The target is a DUF1653 domain-containing protein from Eubacteriales.

Target sequence: MREVVVNRLYRHFKGNFYYVKDVAQHTETGEMMVVYQAMYGGYGTFVRPVDMFLEEVDPEREDNVTGQKYRFELYEK

Starting minibinder: SDEDIINDLIDIISAVKNGEVTPPTGDEEGPSPDISRAEQLRRLIPAAIQILKNAGIKLDSFNRKLAAL

Co-folded model of the target and the binder:
Amino acid sequence: MREVVVNRLYRHFKGNFYYVKDVAQHTETGEMMVVYQAMYGGYGTFVRPVDMFLEEVDPEREDNVTGQKYRFELYEK
Amino acid sequence: SDEDIINDLIDIISAVKNGEVTPPTGDEEGPSPDISRAEQLRRLIPAAIQILKNAGIKLDSFNRKLAAL
């Protein structure tokens, strides 16, 4: 099972880059949340449960422009 | 490491500058605006600097690498 690596760039399967700032616990639900920032558009900061951040996607779906198997793929040179 | 994040940020700046990435498309944020490569860089560079500042990383190495592009 993959782990979230903080202070690293990830690529969304639609091609956009996100910077993972942290992993934090939701005080109401106890869920672990990935805190990440869009590196495009309004440069907003978002949260998503760790398991959803790490989930697989269909590499052949029409909107998967990178062909990657994951919603977010760790950027590696 | 600090150098890893610096290199990551330099890589995406270089890729945008050289036309090696497609223009951003919408995902969780909705559609992306149709903006020039120059405007993409104008937005990206300050965002990268803020990321480094928030992480407590000194800008010396980043600034040197940025100037070399």
């Amino acid at each position: 099972m993959r782990e979230v690596v903080v202070n690293r760039l990830y690529r969304h399967f639609k091609g956009n880059f996100y910077y993972v700032k942290d992993v934090a616990q939701h005080t109401e639900t106890g869920e672990m949340m990935v805190v990440y920032q869009a590196m495009y558009g309004g440069y907003g900061t978002f949260v998503r449960p760790v398991d959803m951040f790490l989930e697989e996607v269909d590499p052949e779906r029409e909107d998967n422009v990178t062909g990657q198997k994951y919603r977010f793929e760790l950027y590696e040179k | 490491s600090d150098e890893d994040i610096i290199n990551d940020l330099i890589d995406i700046i270089s890729a945008v500058k050289n036309g090696e990435v497609t223009p951003p498309t919408g995902d969780e944020e909705g559609p992306s605006p149709d903006i020039s490569r120059a405007e993409q860089l104008r937005r990206l560079i300050p965002a990268a600097i803020q990321i480094l500042k928030n992480a407590g990383i000194k800008l010396d190495s980043f600034n040197r690498k940025l100037a070399a592009l």

Every structure and binding outcome here is a computed prediction, not a measurement.

Would we regret ordering a binder with Asp11Pro, Val21Ala and Asp27Lys?

Result: Probably; predicted binding worsens, and the start remains the incumbent, our best so far. Binder Asp11 hydrogen-bonds to target Tyr75, and binder Asp27 to target Asn16, Tyr18 and Tyr40. The mutant cannot be placed reliably. Proline may disrupt the first helix, though its effect is not isolated.

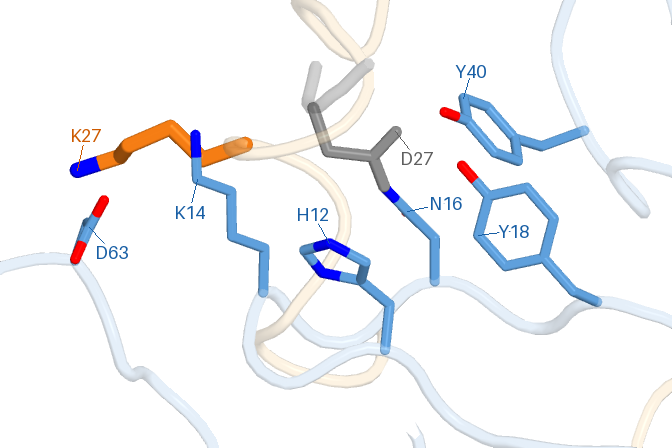
Asp27Lys overlaid on the incumbent's pose near target Lys14, Asn16 and Tyr18, with the old side chain gray, the new orange and target residues blue. Each close-up shows one of several predicted models, with close polar atoms joined by dashes; the description keeps to bonds found in a majority of the models.

Is binding gained or reduced with Asn7Gln and Ile51Gly?

Result: Reduced, in the prediction. Binder Asn7 has no lasting contact, whereas Ile51, in the second helix, rests against target Tyr19 and Met39. Glycine plausibly forfeits that packing and loosens the helix, but the mutant's position is uncertain.

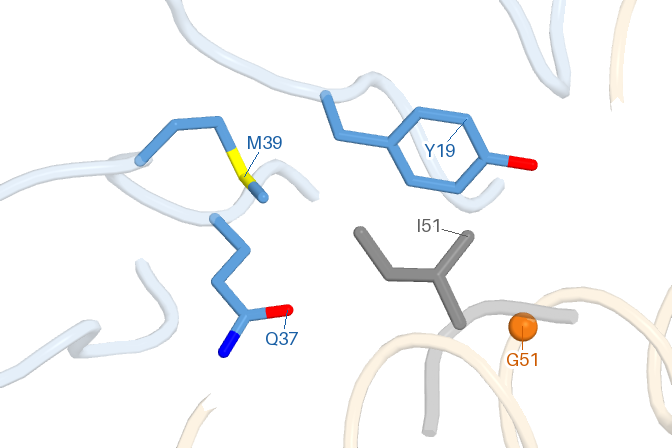
Ile51Gly beside target Tyr19, Gln37 and Met39.

What consequence do Val21Tyr and Thr25Pro have for binding?

Result: Essentially none is predicted, so the incumbent stays. In the binder's loop, Tyr21 reaches farther than valine, hydrogen-bonding to target Asn16 and the Phe17 backbone. Pro25 loses threonine's backbone hydrogen bond to target Asn16, so gain and loss may cancel.

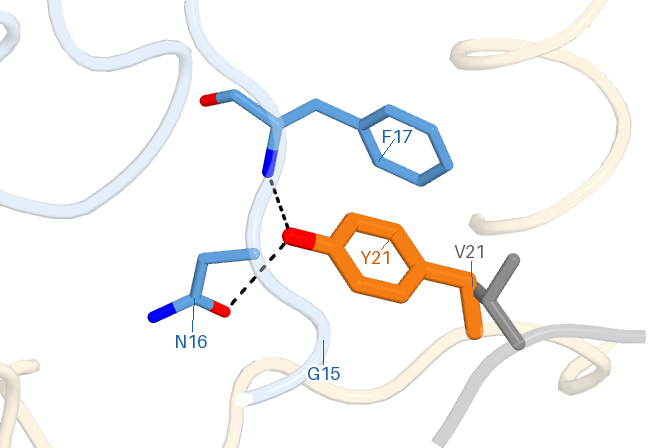
Val21Tyr beside target Gly15, Asn16 and Phe17.

Do Asp27Gln, Glu29Ile and Leu44Phe leave binding better or worse than the incumbent's?

Result: Worse, as modelled. In the incumbent, Asp27 makes polar contacts, Glu29 lies against target Tyr40 and Phe46, and the Leu44 backbone hydrogen-bonds to target Tyr43. Without a dependable mutant complex, we cannot apportion blame.

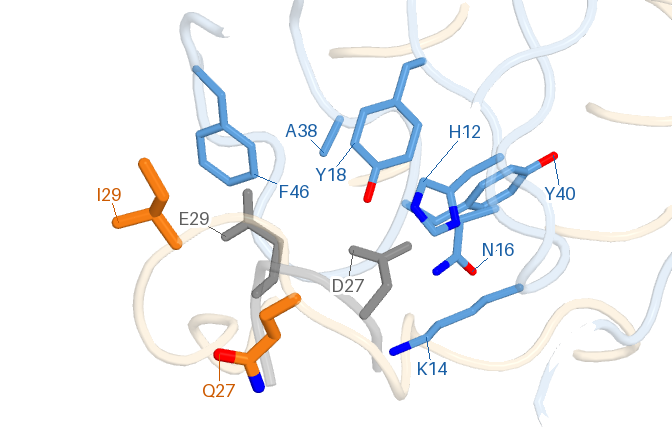
Asp27Gln and Glu29Ile near target Asn16, Tyr18, Tyr40 and Phe46.

Frankly, are Thr25Tyr and Arg43Ile bad news for binding?

Result: Yes, predicted binding suffers. Binder Thr25 bonds through its backbone to target Asn16, and binder Arg43 leans on target Tyr43. Isoleucine may lack arginine's reach, but the mutant's placement is too doubtful to tell.

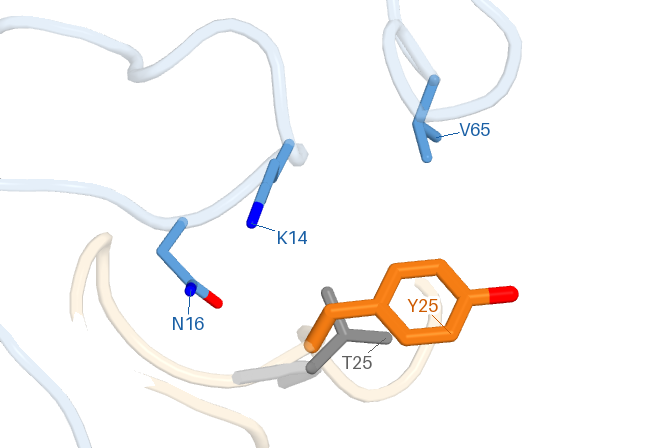
Thr25Tyr near target Lys14, Asn16 and Val65.

Would we be sorry to have ordered Gln40Tyr with Ala55Thr?

Result: No, predicted binding improves, and this mutant becomes the incumbent. Both substitutions sit in the second helix. Where glutamine only grazes target Tyr43, tyrosine also brushes target Phe17, Met39 and Tyr40, while binder Thr55 newly skims target Asn7 and Tyr19. Broader surface coverage may explain their joint gain.

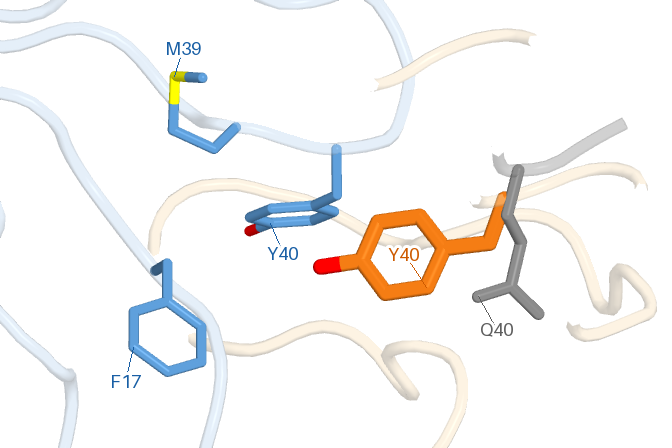
Gln40Tyr facing target Phe17, Met39 and Tyr40.

Do we gain or lose binding with Ala15Tyr and Glu28Asp?

Result: Neither; the prediction is about level, and neither is kept. Binder Tyr15 adds packing and a hydrogen bond at target Tyr75. The shorter Asp28 retains a salt bridge to target Arg71 but loses the one to Arg48, perhaps offsetting that gain.

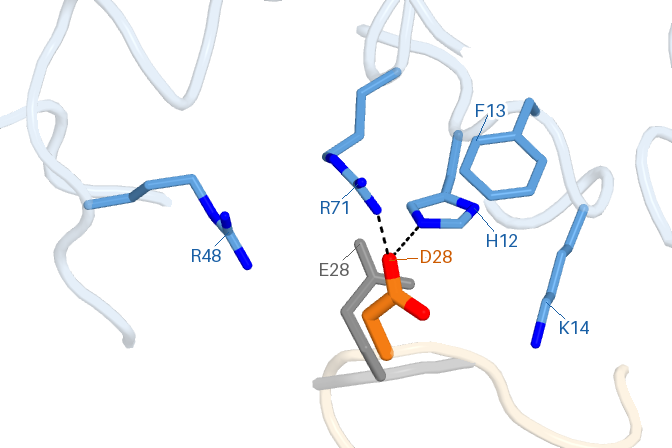
Glu28Asp among target His12, Arg48 and Arg71.

What do Asp8Ile, Ala15Leu and Glu29Lys do to binding?

Result: Predicted binding becomes far weaker, with no trustworthy bound arrangement. The incumbent's Asp8 and Glu29 form salt bridges with target Arg8 and Arg48, respectively. Removing the first charge and reversing the second probably suits those arginines poorly, though neither is tested alone.

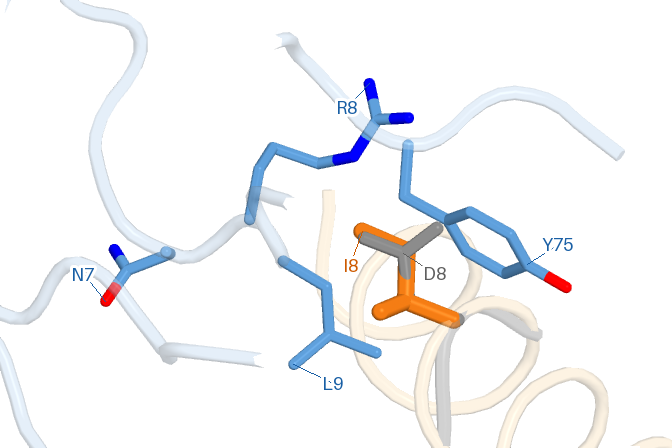
Asp8Ile overlaid on the incumbent's pose near target Arg8, Leu9 and Tyr75.

Can you tell me whether Asp27Thr makes binding better or worse?

Result: Neither; computed binding looks about equal, so aspartate stays. Threonine keeps the hydrogen bonds to target Tyr18 and Tyr40, suggesting that this loop position does not need a negative charge.

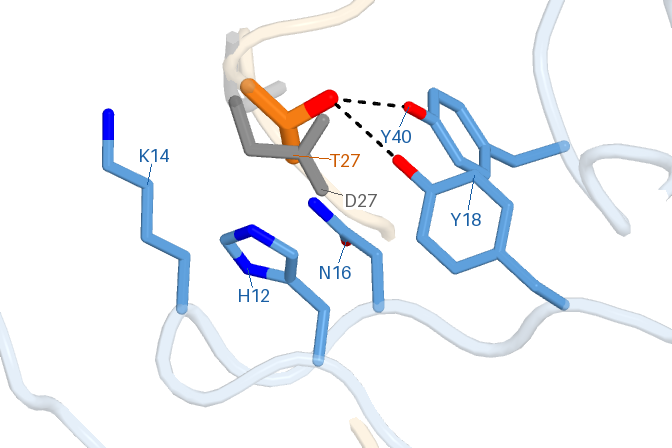
Asp27Thr near target Lys14, Asn16, Tyr18 and Tyr40.

Honestly, do Asp8Thr and Gly30Met spell trouble for binding?

Result: Yes, modelled binding falls. Binder Thr8 still touches target Leu9 but loses the hydrogen bond to its backbone and the salt bridge to target Arg8. Those losses may outweigh binder Met30's new packing against target Tyr40, Gly41 and Phe46, even with binder Asp4 now pairing with that arginine.

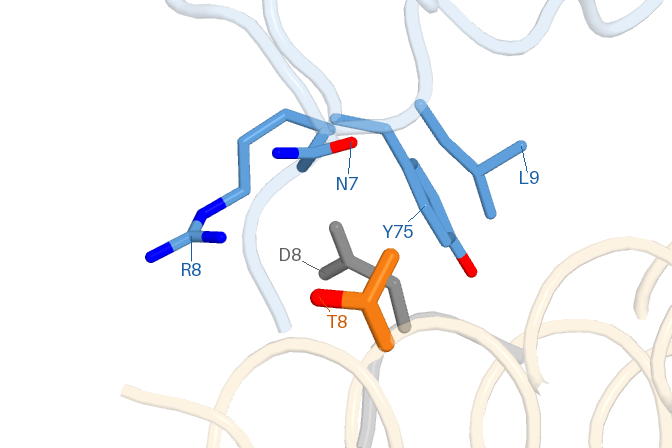
Asp8Thr beside target Asn7, Arg8 and Leu9.

Would we regret ordering Glu29Tyr with Tyr40Gln?

Result: Probably; predicted binding gets much worse. Binder Tyr29 preserves packing against target Tyr18, Tyr36 and Phe46 but cannot form a salt bridge with Arg48. Binder position 40, back to glutamine, only grazes target Tyr43. Either loss could contribute.

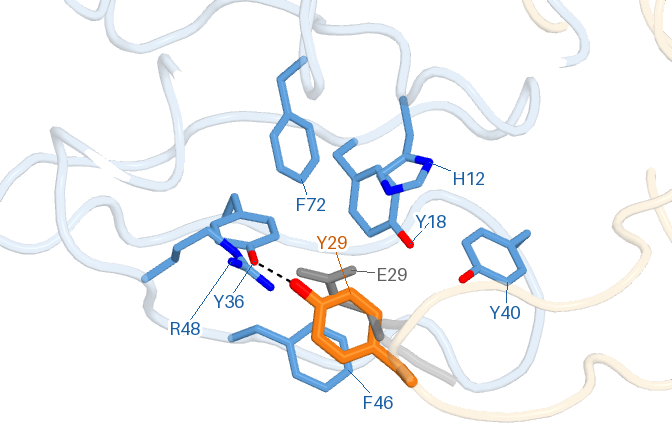
Glu29Tyr among target Tyr18, Tyr36, Phe46 and Arg48.

Is binding gained or reduced with Ser32Ile and Ile51Val?

Result: Reduced, by prediction. Binder Ile32 still meets target Tyr40, and binder Val51 still meets target Tyr19 and Met39. However, the binder shifts, and its Asp8 loses the hydrogen bond to the target's Leu9 backbone. Changing side-chain sizes may disturb the fit elsewhere.

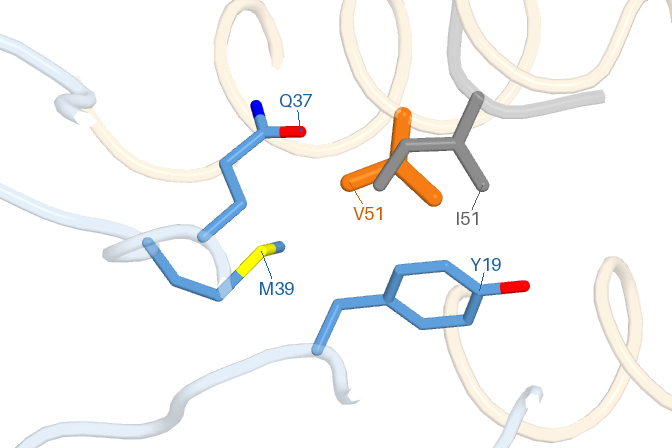
Ile51Val beside target Tyr19, Gln37 and Met39.

What consequence does Ile12Glu have for binding?

Result: Binding is predicted to become far weaker. Ile12, on the binder's first helix, nestles against target Leu9 and Phe17, and the mutant finds no convincing placement. The likely cause is the cost of stripping water from a charge to press it against hydrophobic side chains.

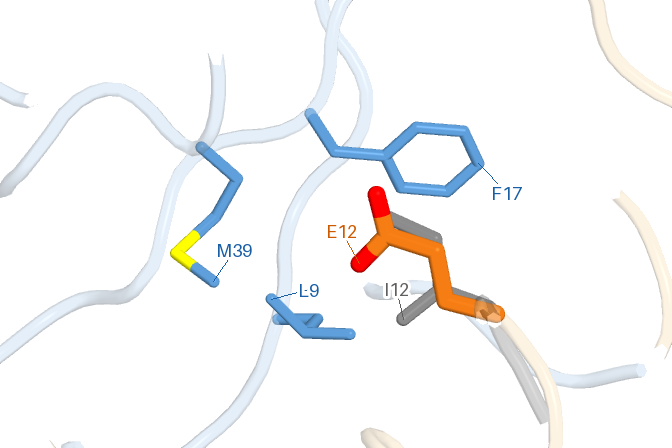
Ile12Glu overlaid on the incumbent's pose near target Leu9, Phe17 and Met39.

Does Ser32Val leave binding better or worse than the incumbent's?

Result: Far better, as computed, and it is carried forward. Like serine, valine lies against target Tyr40, but its nonpolar surface probably suits the ring better. The binder's loop contacts also rearrange: Glu28 gains target Tyr18, while Glu29 leaves target Tyr18, Tyr36 and Arg48. The contacts do not fully explain so large a gain.

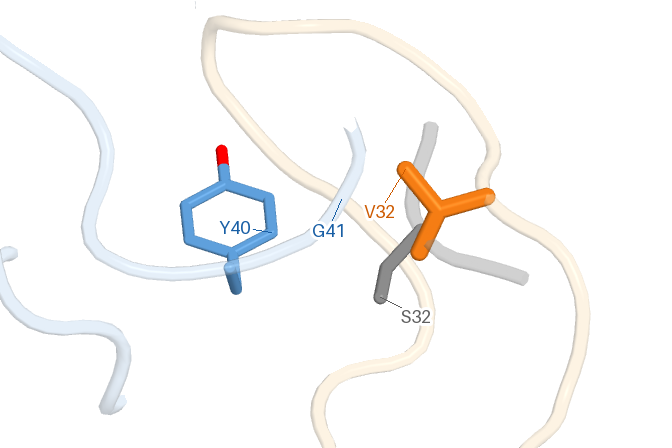
Ser32Val beside target Tyr40 and Gly41.

Plainly put, are Leu9Ile and Pro24Ser bad news for binding?

Result: Yes, predicted binding suffers greatly. Binder Pro24 packs against target Asn16 and Tyr40, whereas serine only hydrogen-bonds to Asn16 and may slacken the loop. Binder Ile9 presses closer to target Leu9, while binder Asp8 loses its bond to that residue's backbone. Either substitution could be responsible.

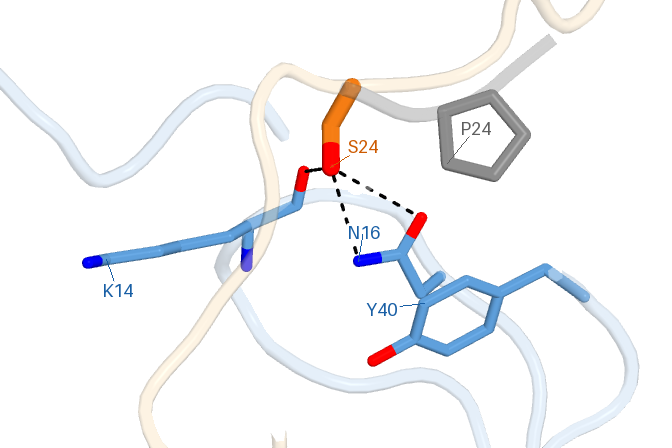
Pro24Ser near target Lys14, Asn16 and Tyr40.

Is Gly26Lys with Leu44Met an order we would regret?

Result: Probably; expected binding drops sharply. Binder Lys26 gains a backbone hydrogen bond to target Asn16, but neighbouring Asp27 loses its own, along with packing against target His12 and Lys14. Binder Met44 only skims target Met39, where leucine packs. Both loop geometry and helix packing may suffer.

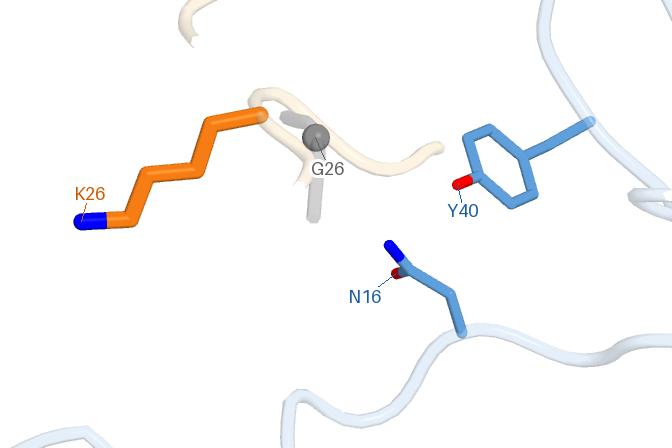
Gly26Lys near target Asn16 and Tyr40.

Do Ile5Thr and Ile12Leu raise or lower binding?

Result: They raise predicted binding, and both enter the incumbent. Binder Thr5 keeps its contact with target Tyr19 and hydrogen-bonds to the target's Asn7 backbone, which isoleucine's side chain cannot do. Binder Leu12 preserves hydrophobic packing against target Leu9 and Phe17. The credit belongs to the pair.

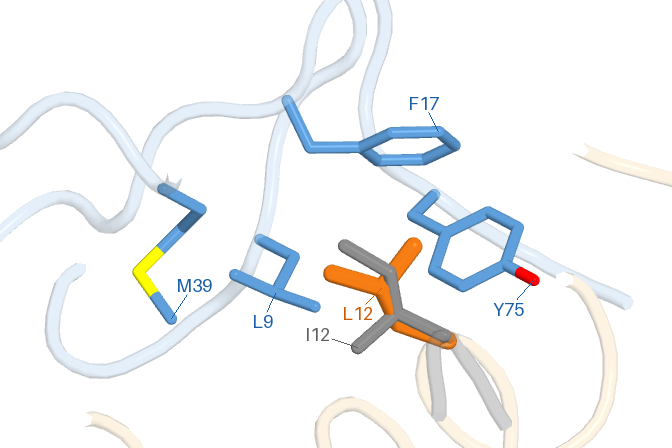
Ile12Leu among target Leu9, Phe17, Met39 and Tyr75.

What happens to binding with Ala15Met, Asp27Gly and Glu29Leu?

Result: Predicted binding becomes stronger, and all three are kept. Binder Met15 spans target Phe17 and Tyr75, where alanine hardly reaches the tyrosine. Gly27 surrenders aspartate's hydrogen bonds, and Leu29 retains target Phe46 but loses glutamate's bonds to the target backbone. Added hydrophobic packing may outweigh polar contacts that compete with water, though no substitution is isolated.

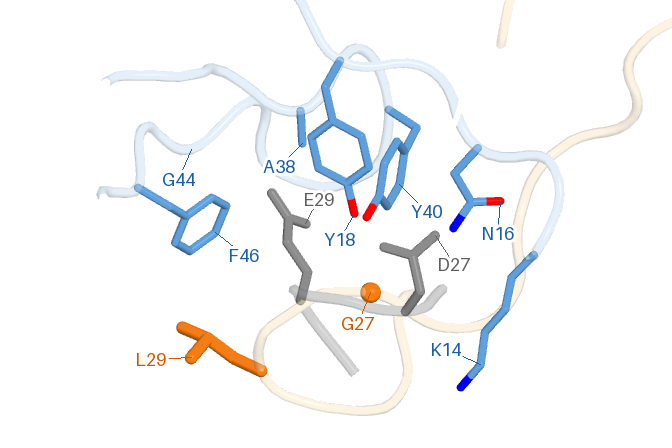
Asp27Gly and Glu29Leu near target Asn16, Tyr18, Tyr40 and Phe46.

This mutant ranks best overall and is predicted to bind far better than the start. It carries Ile5Thr, Ile12Leu, Ala15Met, Asp27Gly, Glu29Leu, Ser32Val, Gln40Tyr and Ala55Thr.

Final sequence: SDEDTINDLIDLISMVKNGEVTPPTGGELGPVPDISRAEYLRRLIPAAIQILKNTGIKLDSFNRKLAAL

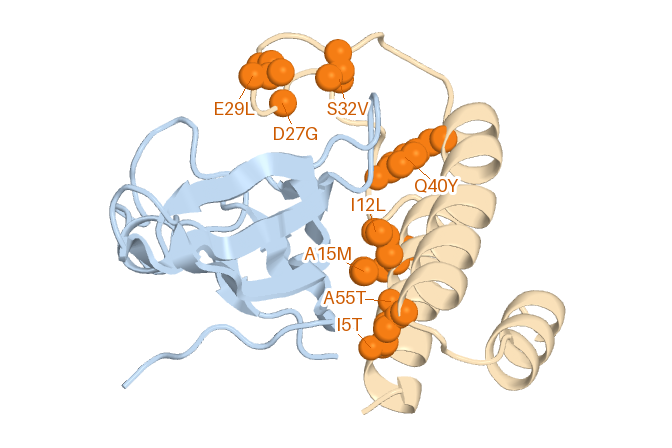
The final complex, with the target pale blue, the binder pale orange and side chains differing from the start as orange spheres.

So what does this target want? On the binder's first helix, the predictions favor hydrophobic Leu12 and Met15 against the patch formed by target Leu9, Phe17, Met39 and Tyr75. Beside them, polar Thr5, Asp8 and Asp11 engage target Asn7, Arg8 and Tyr75, respectively.

In the binder's loop, they favor compact, nonpolar Val32 against target Tyr40, the clearest single gain, with Pro24 on the same residue. Acidic Glu28 pairs with target Arg48 and Leu29 covers target Phe46, while position 27 needs no charge. On the second helix, aromatic Tyr40 and aliphatic Leu44 and Ile51 gather around target Met39, with Arg43 and Ala47 against target Tyr43.

The predictions most clearly disfavor an acid at binder position 12. On the weaker evidence of combined substitutions, they also discourage replacing Asp8 or Pro24, putting proline in the first helix, shrinking Ile51, or adding lysine at positions 26, 27 or 29.